# Mutations in a minibinder against a xylose isomerase-like protein

The target is a xylose isomerase-like TIM barrel domain-containing protein from Bacillota.

Target sequence: MAGKLHIPVLNMHLSQGVYFTLPHRRVYLFEEYLQQYLRSIRLFRDKCEKMVGTGDVRICVENSSGYTAFQRQALAILLESPVFGLTFDIGHNHCIGGRDEALILEHGDRLCHFHFHDALPGKDHLPLGTGEIDLQKYLRLASQTDSRIVLETKTIDGLRRSARWINASV

Starting binder: MFRPHYDDDDGEVTLVDEEVEEDEENGILRGTFYFKHKKPNGTIDKRLEVEFVNDRITKLEVEVL

Modelled complex:
Amino acid sequence: MAGKLHIPVLNMHLSQGVYFTLPHRRVYLFEEYLQQYLRSIRLFRDKCEKMVGTGDVRICVENSSGYTAFQRQALAILLESPVFGLTFDIGHNHCIGGRDEALILEHGDRLCHFHFHDALPGKDHLPLGTGEIDLQKYLRLASQTDSRIVLETKTIDGLRRSARWINASV
Amino acid sequence: MFRPHYDDDDGEVTLVDEEVEEDEENGILRGTFYFKHKKPNGTIDKRLEVEFVNDRITKLEVEVL
Repeated sequence: MAGKLHIPVLNMHLSQGVYFTLPHRRVYLFEEYLQQYLRSIRLFRDKCEKMVGTGDVRICVENSSGYTAFQRQALAILLESPVFGLTFDIGHNHCIGGRDEALILEHGDRLCHFHFHDALPGKDHLPLGTGEIDLQKYLRLASQTDSRIVLETKTIDGLRRSARWINASV
Repeated sequence: MFRPHYDDDDGEVTLVDEEVEEDEENGILRGTFYFKHKKPNGTIDKRLEVEFVNDRITKLEVEVL
């Protein structure tokens, strides 16, 4: 019996590119050459849209170390195409002080997946229930956006603990 | 300090050599940086030249070696 997996989700991150750390600030080349960067993003969007065509595939952009101003503009460009969606990684967001949440929820109609793992300051991929994230809040948000939840832990035991936590909480 | 950082999703970048000039009093920073960029489809050697004057980029060149 052949299994049929029809969940063609491609997950990606936006690169911050090359940056320099000066004595008092960081300089990103993508910010200094913003128009060239945004043009490249439009070309990438258009290429992805052609490659997907009318296929049932979604390319989901996941937050990582905090969206920069130029990445927020890039995200807006990608989301002009229905091929693109969002992945909200609640552990990454927690590790940067929650700075991505407002932007991601502003685009909640494009949110496809939540990546769940627990976190402490500076440490993510913890089993659910072993960190400090308000997990019930994000369970409600995932339900409200009709998003799927993906468990992300680094160990089989962590995955089992997270699955038990989810089952006890729903 | 003054060094490029390379964040690229499709490969690994290693800085293999550098030449830096700093003139803090006149606000001038110059650098030539050599990278080995290991991608899934092979390794590319690159040279990056940059100059800052008063925190503004006044020169930027990238050359594939």

Each effect reflects how a model rates the predicted interface, so structures and outcomes alike are computed, not measured.

## F52V

The starting binder is the first template, the best design so far. Its Phe52, in strand 4, lies against target Phe20, Leu22 and Val27. With valine here, predicted affinity falls. The candidate cannot be placed reliably on the target, perhaps because valine is too small for this hydrophobic patch.

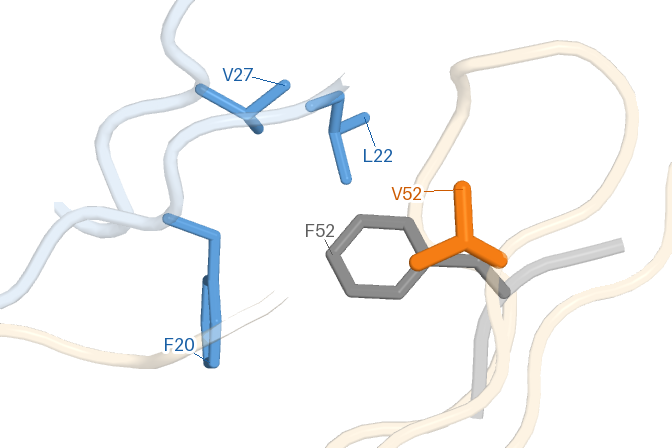
F52V beside target Phe20, Leu22 and Val27, with the old side chain gray, the new one orange and target residues blue. Dashes in these pictures mark polar contacts in a single prediction; the text follows the consensus of the predictions, so the two can differ.

## D55E

Binder Asp55, in a loop, touches target Leu22 and hydrogen-bonds through its backbone to target Arg25. The glutamate candidate ranks higher and becomes the template. Glu55 keeps those contacts and also reaches target His24, hydrogen-bonding to its side chain and backbone. The extra methylene probably brings the carboxylate within range, a benefit in this template at least.

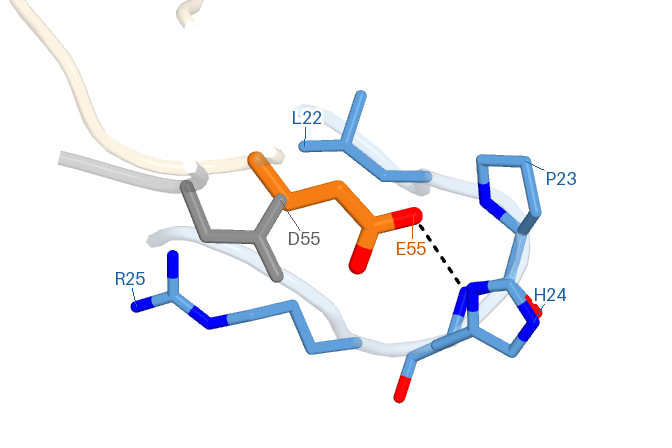
D55E with target Leu22, Pro23, His24 and Arg25.

## L29Y

Leu29, in binder strand 3, only grazes target Leu22. Tyrosine leaves predicted affinity about the same and is not kept. It rests against target Pro23, a contact that seems to add little.

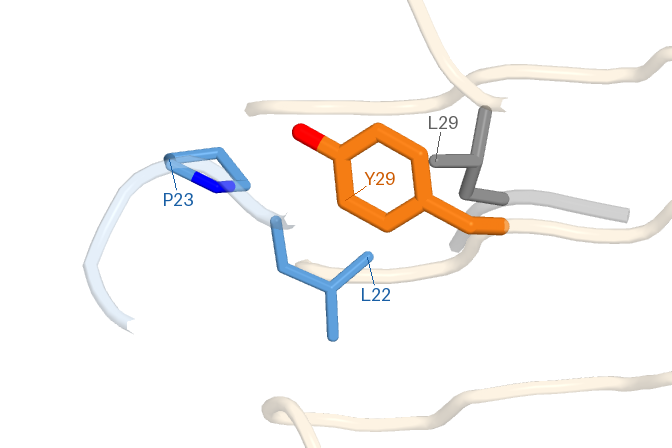
Binder L29Y near target Leu22 and Pro23.

## I57L

Ile57, in binder strand 5, leans on Glu32 in a target helix. The predicted effect of leucine is neutral, so isoleucine stays. Leucine meets the same residue, suggesting that either branching pattern fits.

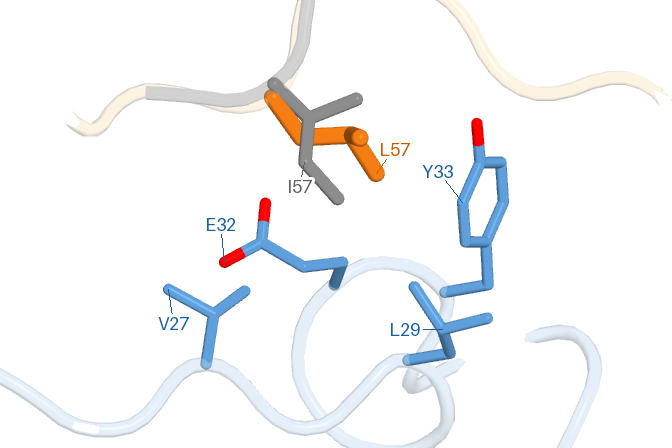
I57L with target Val27, Leu29, Glu32 and Tyr33.

## F52M

Methionine replaces binder Phe52, the ring that contacts target Phe20, Leu22 and Val27. This candidate ranks lower than the template. Its binding position is uncertain, but a flexible hydrophobic chain is apparently a poor substitute for a broad, rigid ring.

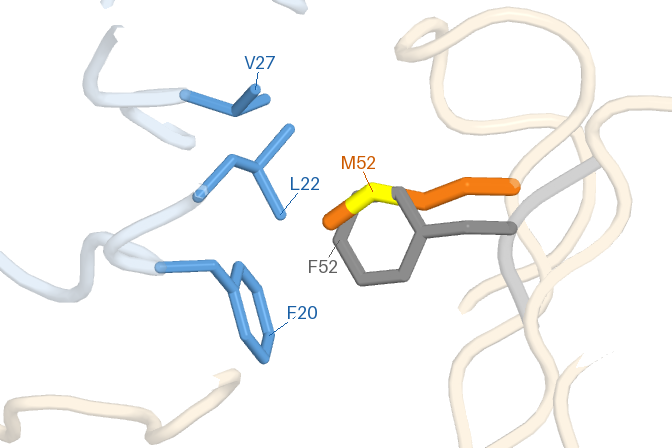
F52M beside target Phe20, Leu22 and Val27.

## E55Y

Binder Glu55, which touches target Leu22 and hydrogen-bonds with His24 and Arg25, becomes tyrosine. Predicted affinity decreases. Tyr55 retains the Leu22 contact and the backbone bond to Arg25 and adds target Pro23, but loses His24. The bulky ring may also suit this loop less well than an acidic side chain.

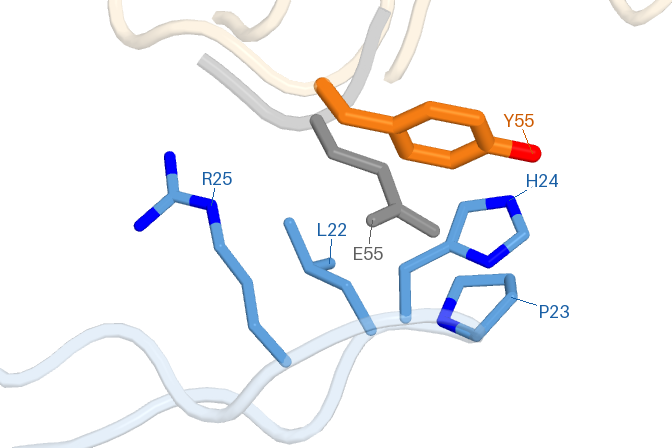
E55Y with target Leu22, Pro23, His24 and Arg25.

## L60Y

Leu60, in binder strand 5, sits against target Leu29 and Tyr33. The predicted effect of tyrosine is negative. Its partners are unchanged, so the contacts do not explain the result, though a larger, more polar side chain may fit less comfortably.

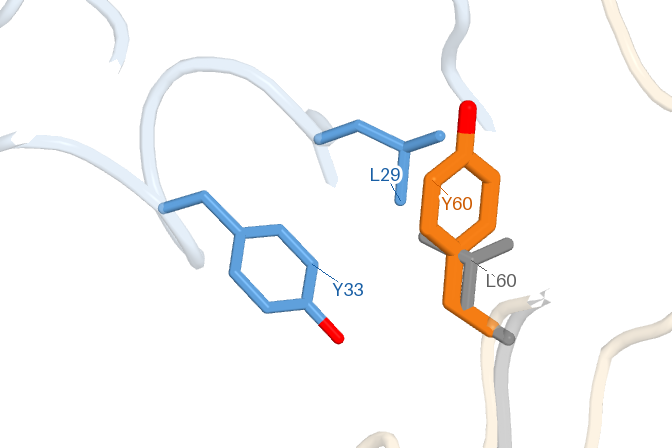
L60Y beside target Leu29 and Tyr33.

## D9L

Binder loop residue Asp9 makes only glancing contact with target His13. The leucine candidate ranks about level with the template and is not adopted. Leu9 lies more fully against His13, apparently to little benefit.

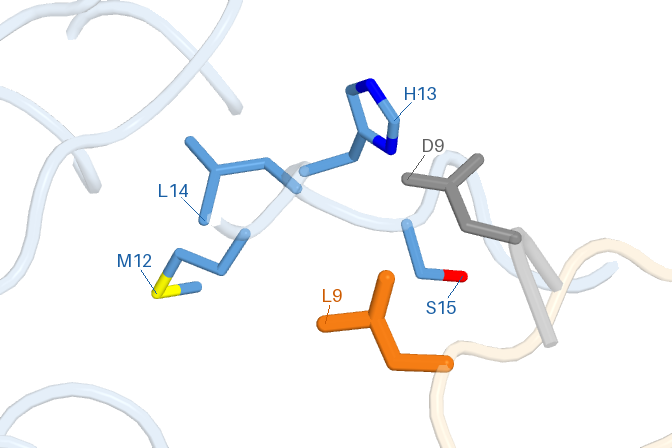
D9L with target Met12, His13, Leu14 and Ser15, the old binder superimposed on the new pose.

## V50F

Val50, in binder strand 4, contacts target Phe20. When it becomes phenylalanine, predicted affinity falls. No dependable model of the complex emerges. The added ring may crowd the space that Phe20 needs.

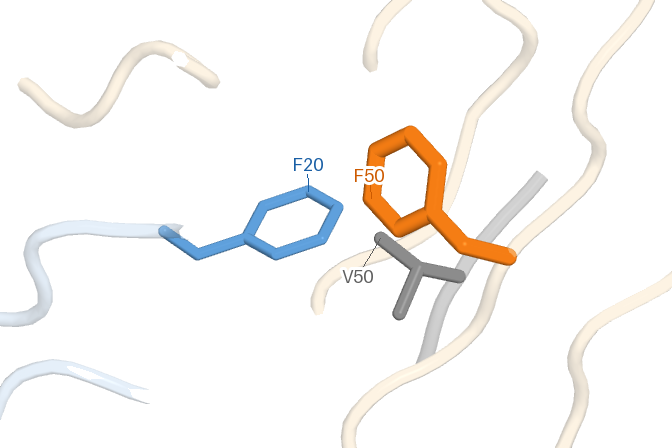
V50F beside target Phe20.

## P4I

Pro4, in binder strand 1, also touches target Phe20. With isoleucine, predicted affinity rises sharply, and the template now carries P4I+D55E.

Ile4 contacts both Val18 and Phe20 of the target, and its neighbours change too. Binder Arg3 gains a backbone-to-backbone hydrogen bond with target Thr21, while binder His5 gains a hydrogen bond to Thr21 and contact with Phe20. Binder Tyr6 loses its packing against target Val18. Proline lacks an amide hydrogen and restricts the backbone, so replacing it probably lets strand 1 pair more fully with the target strand. The new hydrophobic side chain may contribute as well.

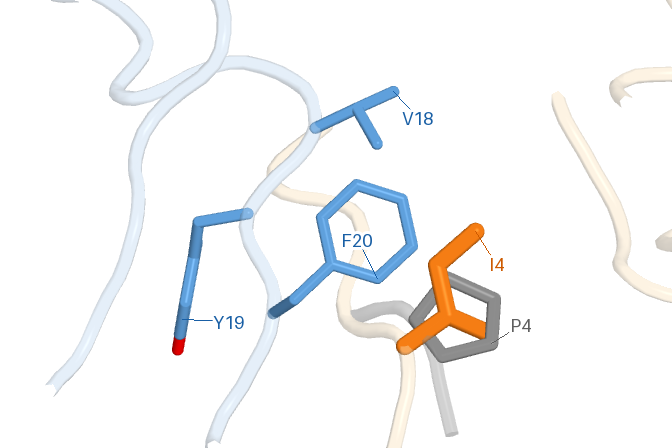
P4I with target Val18, Tyr19 and Phe20.

## D7I

Binder Asp7, in a loop, forms hydrogen bonds with target Ser15, Gln16 and Gly17. Predicted affinity is essentially unchanged with isoleucine, and aspartate is retained. Ile7 loses these bonds and merely brushes Ser15. They may be worth little, as is common where water competes for polar groups.

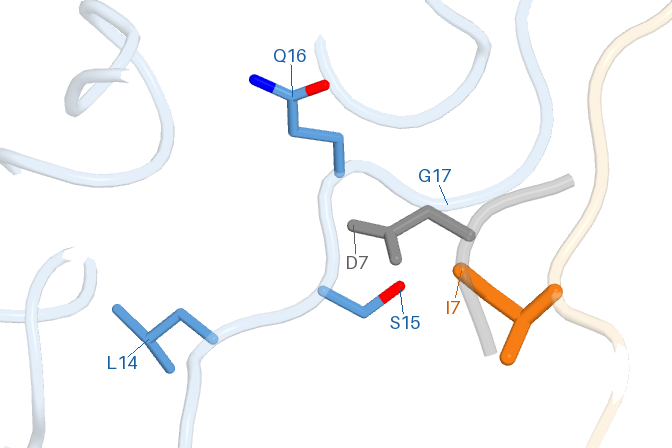
D7I with target Leu14, Ser15, Gln16 and Gly17.

## E55D

This mutation restores aspartate at binder position 55, where glutamate engages target Leu22, His24 and Arg25. The predicted effect is neutral, and the template keeps Glu55.

Asp55 loses His24 but lies against Leu22 and Arg25 and preserves the backbone bond to Arg25. Elsewhere, binder Tyr6 gains contact with target Val18, and binder Leu29 with target Leu22. These gains may compensate, or the His24 bonds may matter less once Ile4 is present. An advantage seen in one template need not persist in the next.

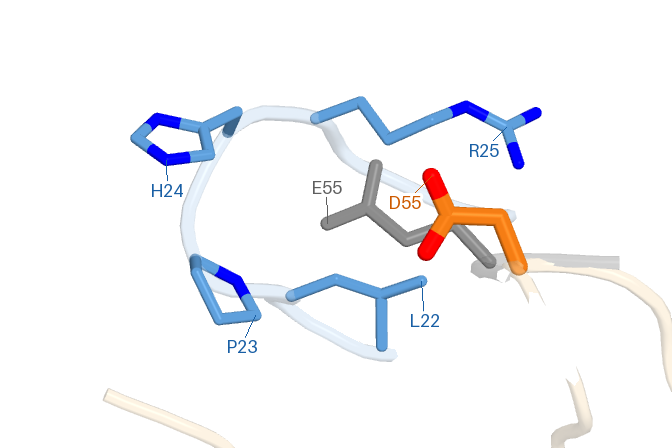
E55D with target Leu22, Pro23, His24 and Arg25.

## Y6G

Binder Tyr6, just after strand 1, only skims target Gly17 and Val18. The glycine candidate ranks lower. Its contacts are equally faint and offer no explanation. Glycine may loosen the backbone next to the paired strand or remove packing within the binder.

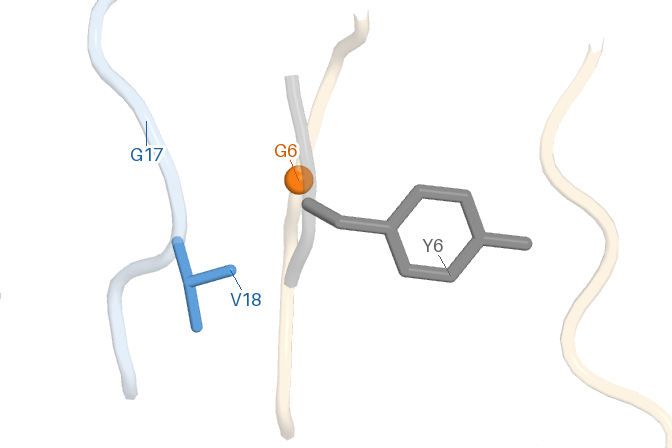
Y6G near target Gly17 and Val18.

## F52V in the P4I+D55E template

Valine again replaces binder Phe52, which still spans target Phe20, Leu22 and Val27. Predicted affinity falls steeply. Val52 reaches only Leu22, and binder His5 also loses Phe20. Binder Ile57 picks up Val27, but this apparently cannot make up for the missing ring.

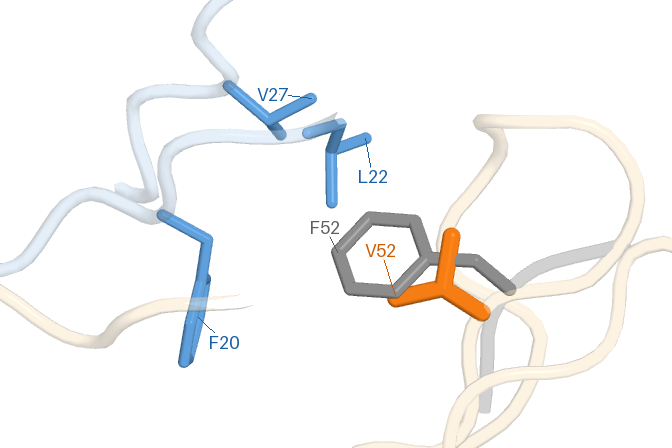
F52V in the later template, with target Phe20, Leu22 and Val27.

## F33L

Phe33, in binder strand 3, rests against target Phe20. The predicted effect of leucine is strongly negative. Leu33 scarcely reaches Phe20, and binder His5 loses its contact with that ring. The smaller side chain probably leaves Phe20 less well enclosed.

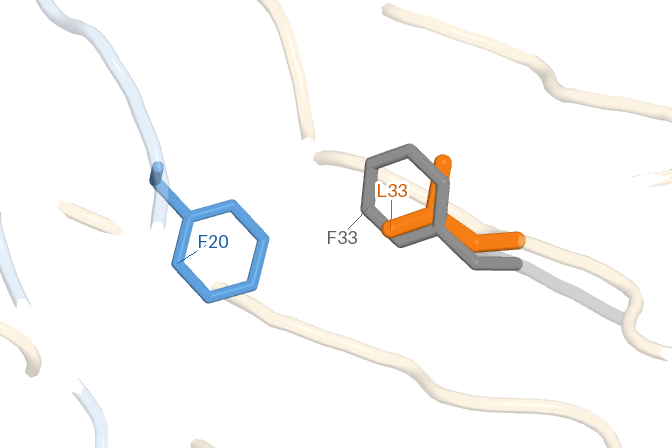
F33L beside target Phe20.

## F52L

Leucine takes the place of binder Phe52 opposite target Phe20, Leu22 and Val27. The candidate ranks far lower. Leu52 keeps only Val27, binder His5 loses Phe20, and binder Glu55 loses its hydrogen bonds to target His24.

Glu55 gains a salt bridge with target Arg25, and binder Tyr6 and Leu48 gain contact with target Val18, without offsetting the losses. Together with valine and methionine, leucine suggests that position 52 needs the size and shape of a ring as well as hydrophobicity.

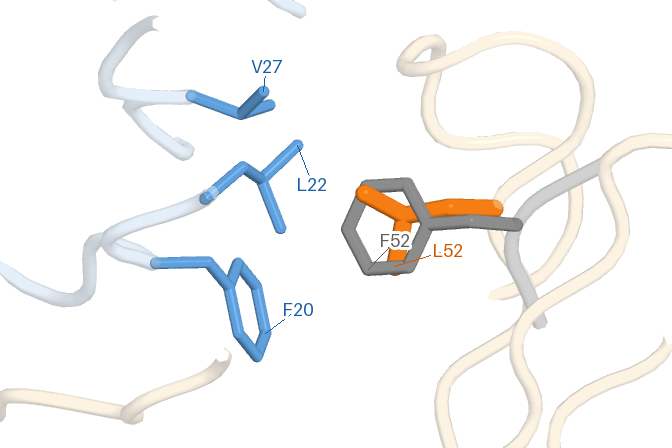
F52L with target Phe20, Leu22 and Val27.

## F33M

Binder Phe33, a partner of target Phe20, becomes methionine. Predicted affinity decreases greatly. Met33 still touches Phe20, but binder His5 no longer does, as with F33L. Contact alone thus seems insufficient, and the aromatic ring may hold Phe20 in a position that suits the surrounding binder residues.

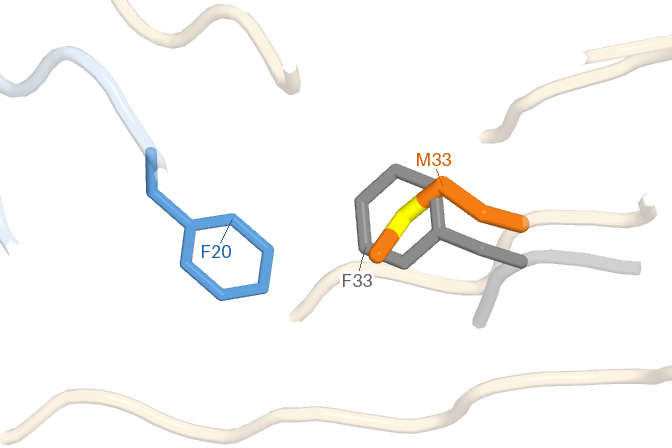
F33M beside target Phe20.

## L60I

Isoleucine replaces binder Leu60, which contacts target Leu29 and Tyr33. Predicted affinity increases, and the mutation joins the template. Ile60 has the same partners, while nearby binder Ile57 gains contact with target Val27. Unlike leucine or tyrosine, isoleucine is β-branched, which may steady strand 5 and improve its fit without adding bulk.

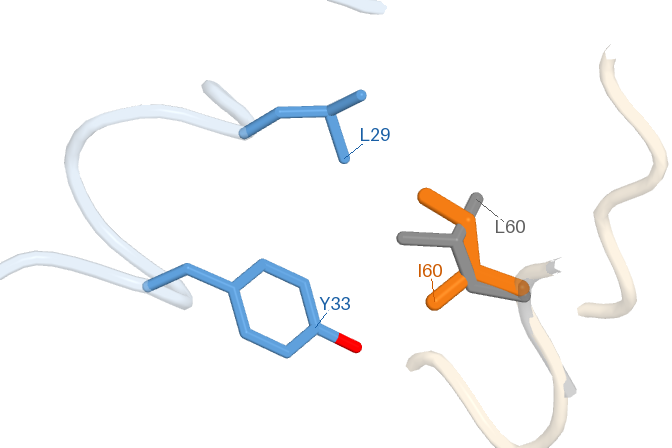
L60I with target Leu29 and Tyr33.

## P4I+D55E+L60I

The best design carries P4I+D55E+L60I. It ranks far higher than the starting binder, and its interface is predicted with confidence.

Final binder: MFRIHYDDDDGEVTLVDEEVEEDEENGILRGTFYFKHKKPNGTIDKRLEVEFVNERITKIEVEVL

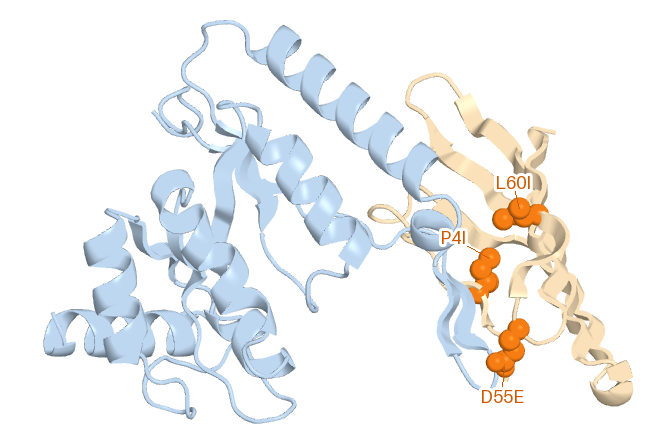
The final complex, with the target pale blue, the binder pale orange and the side chains changed by P4I+D55E+L60I as orange spheres.

The predictions favor a binder that surrounds target Phe20 and pairs with the strand carrying it. Binder positions 33 and 52 do best with phenylalanine, the latter also covering target Leu22 and Val27, while position 50 does better with compact valine than with a ring. Isoleucine at position 4 covers target Val18 and Phe20, flanked by backbone bonds from binder Arg3 and His5 to target Thr21 and Tyr19.

Elsewhere in the binder, the predictions favor isoleucine at 60, isoleucine or leucine at 57, and an acidic residue at 55, where glutamate and aspartate rank alike once Ile4 is present. The mutations tried at 7, 9 and 29 make little difference. The predictions argue against aliphatic or methionine replacements at 33 and 52 and proline at 4, and also against phenylalanine at 50, tyrosine at 55 or 60, and glycine at 6.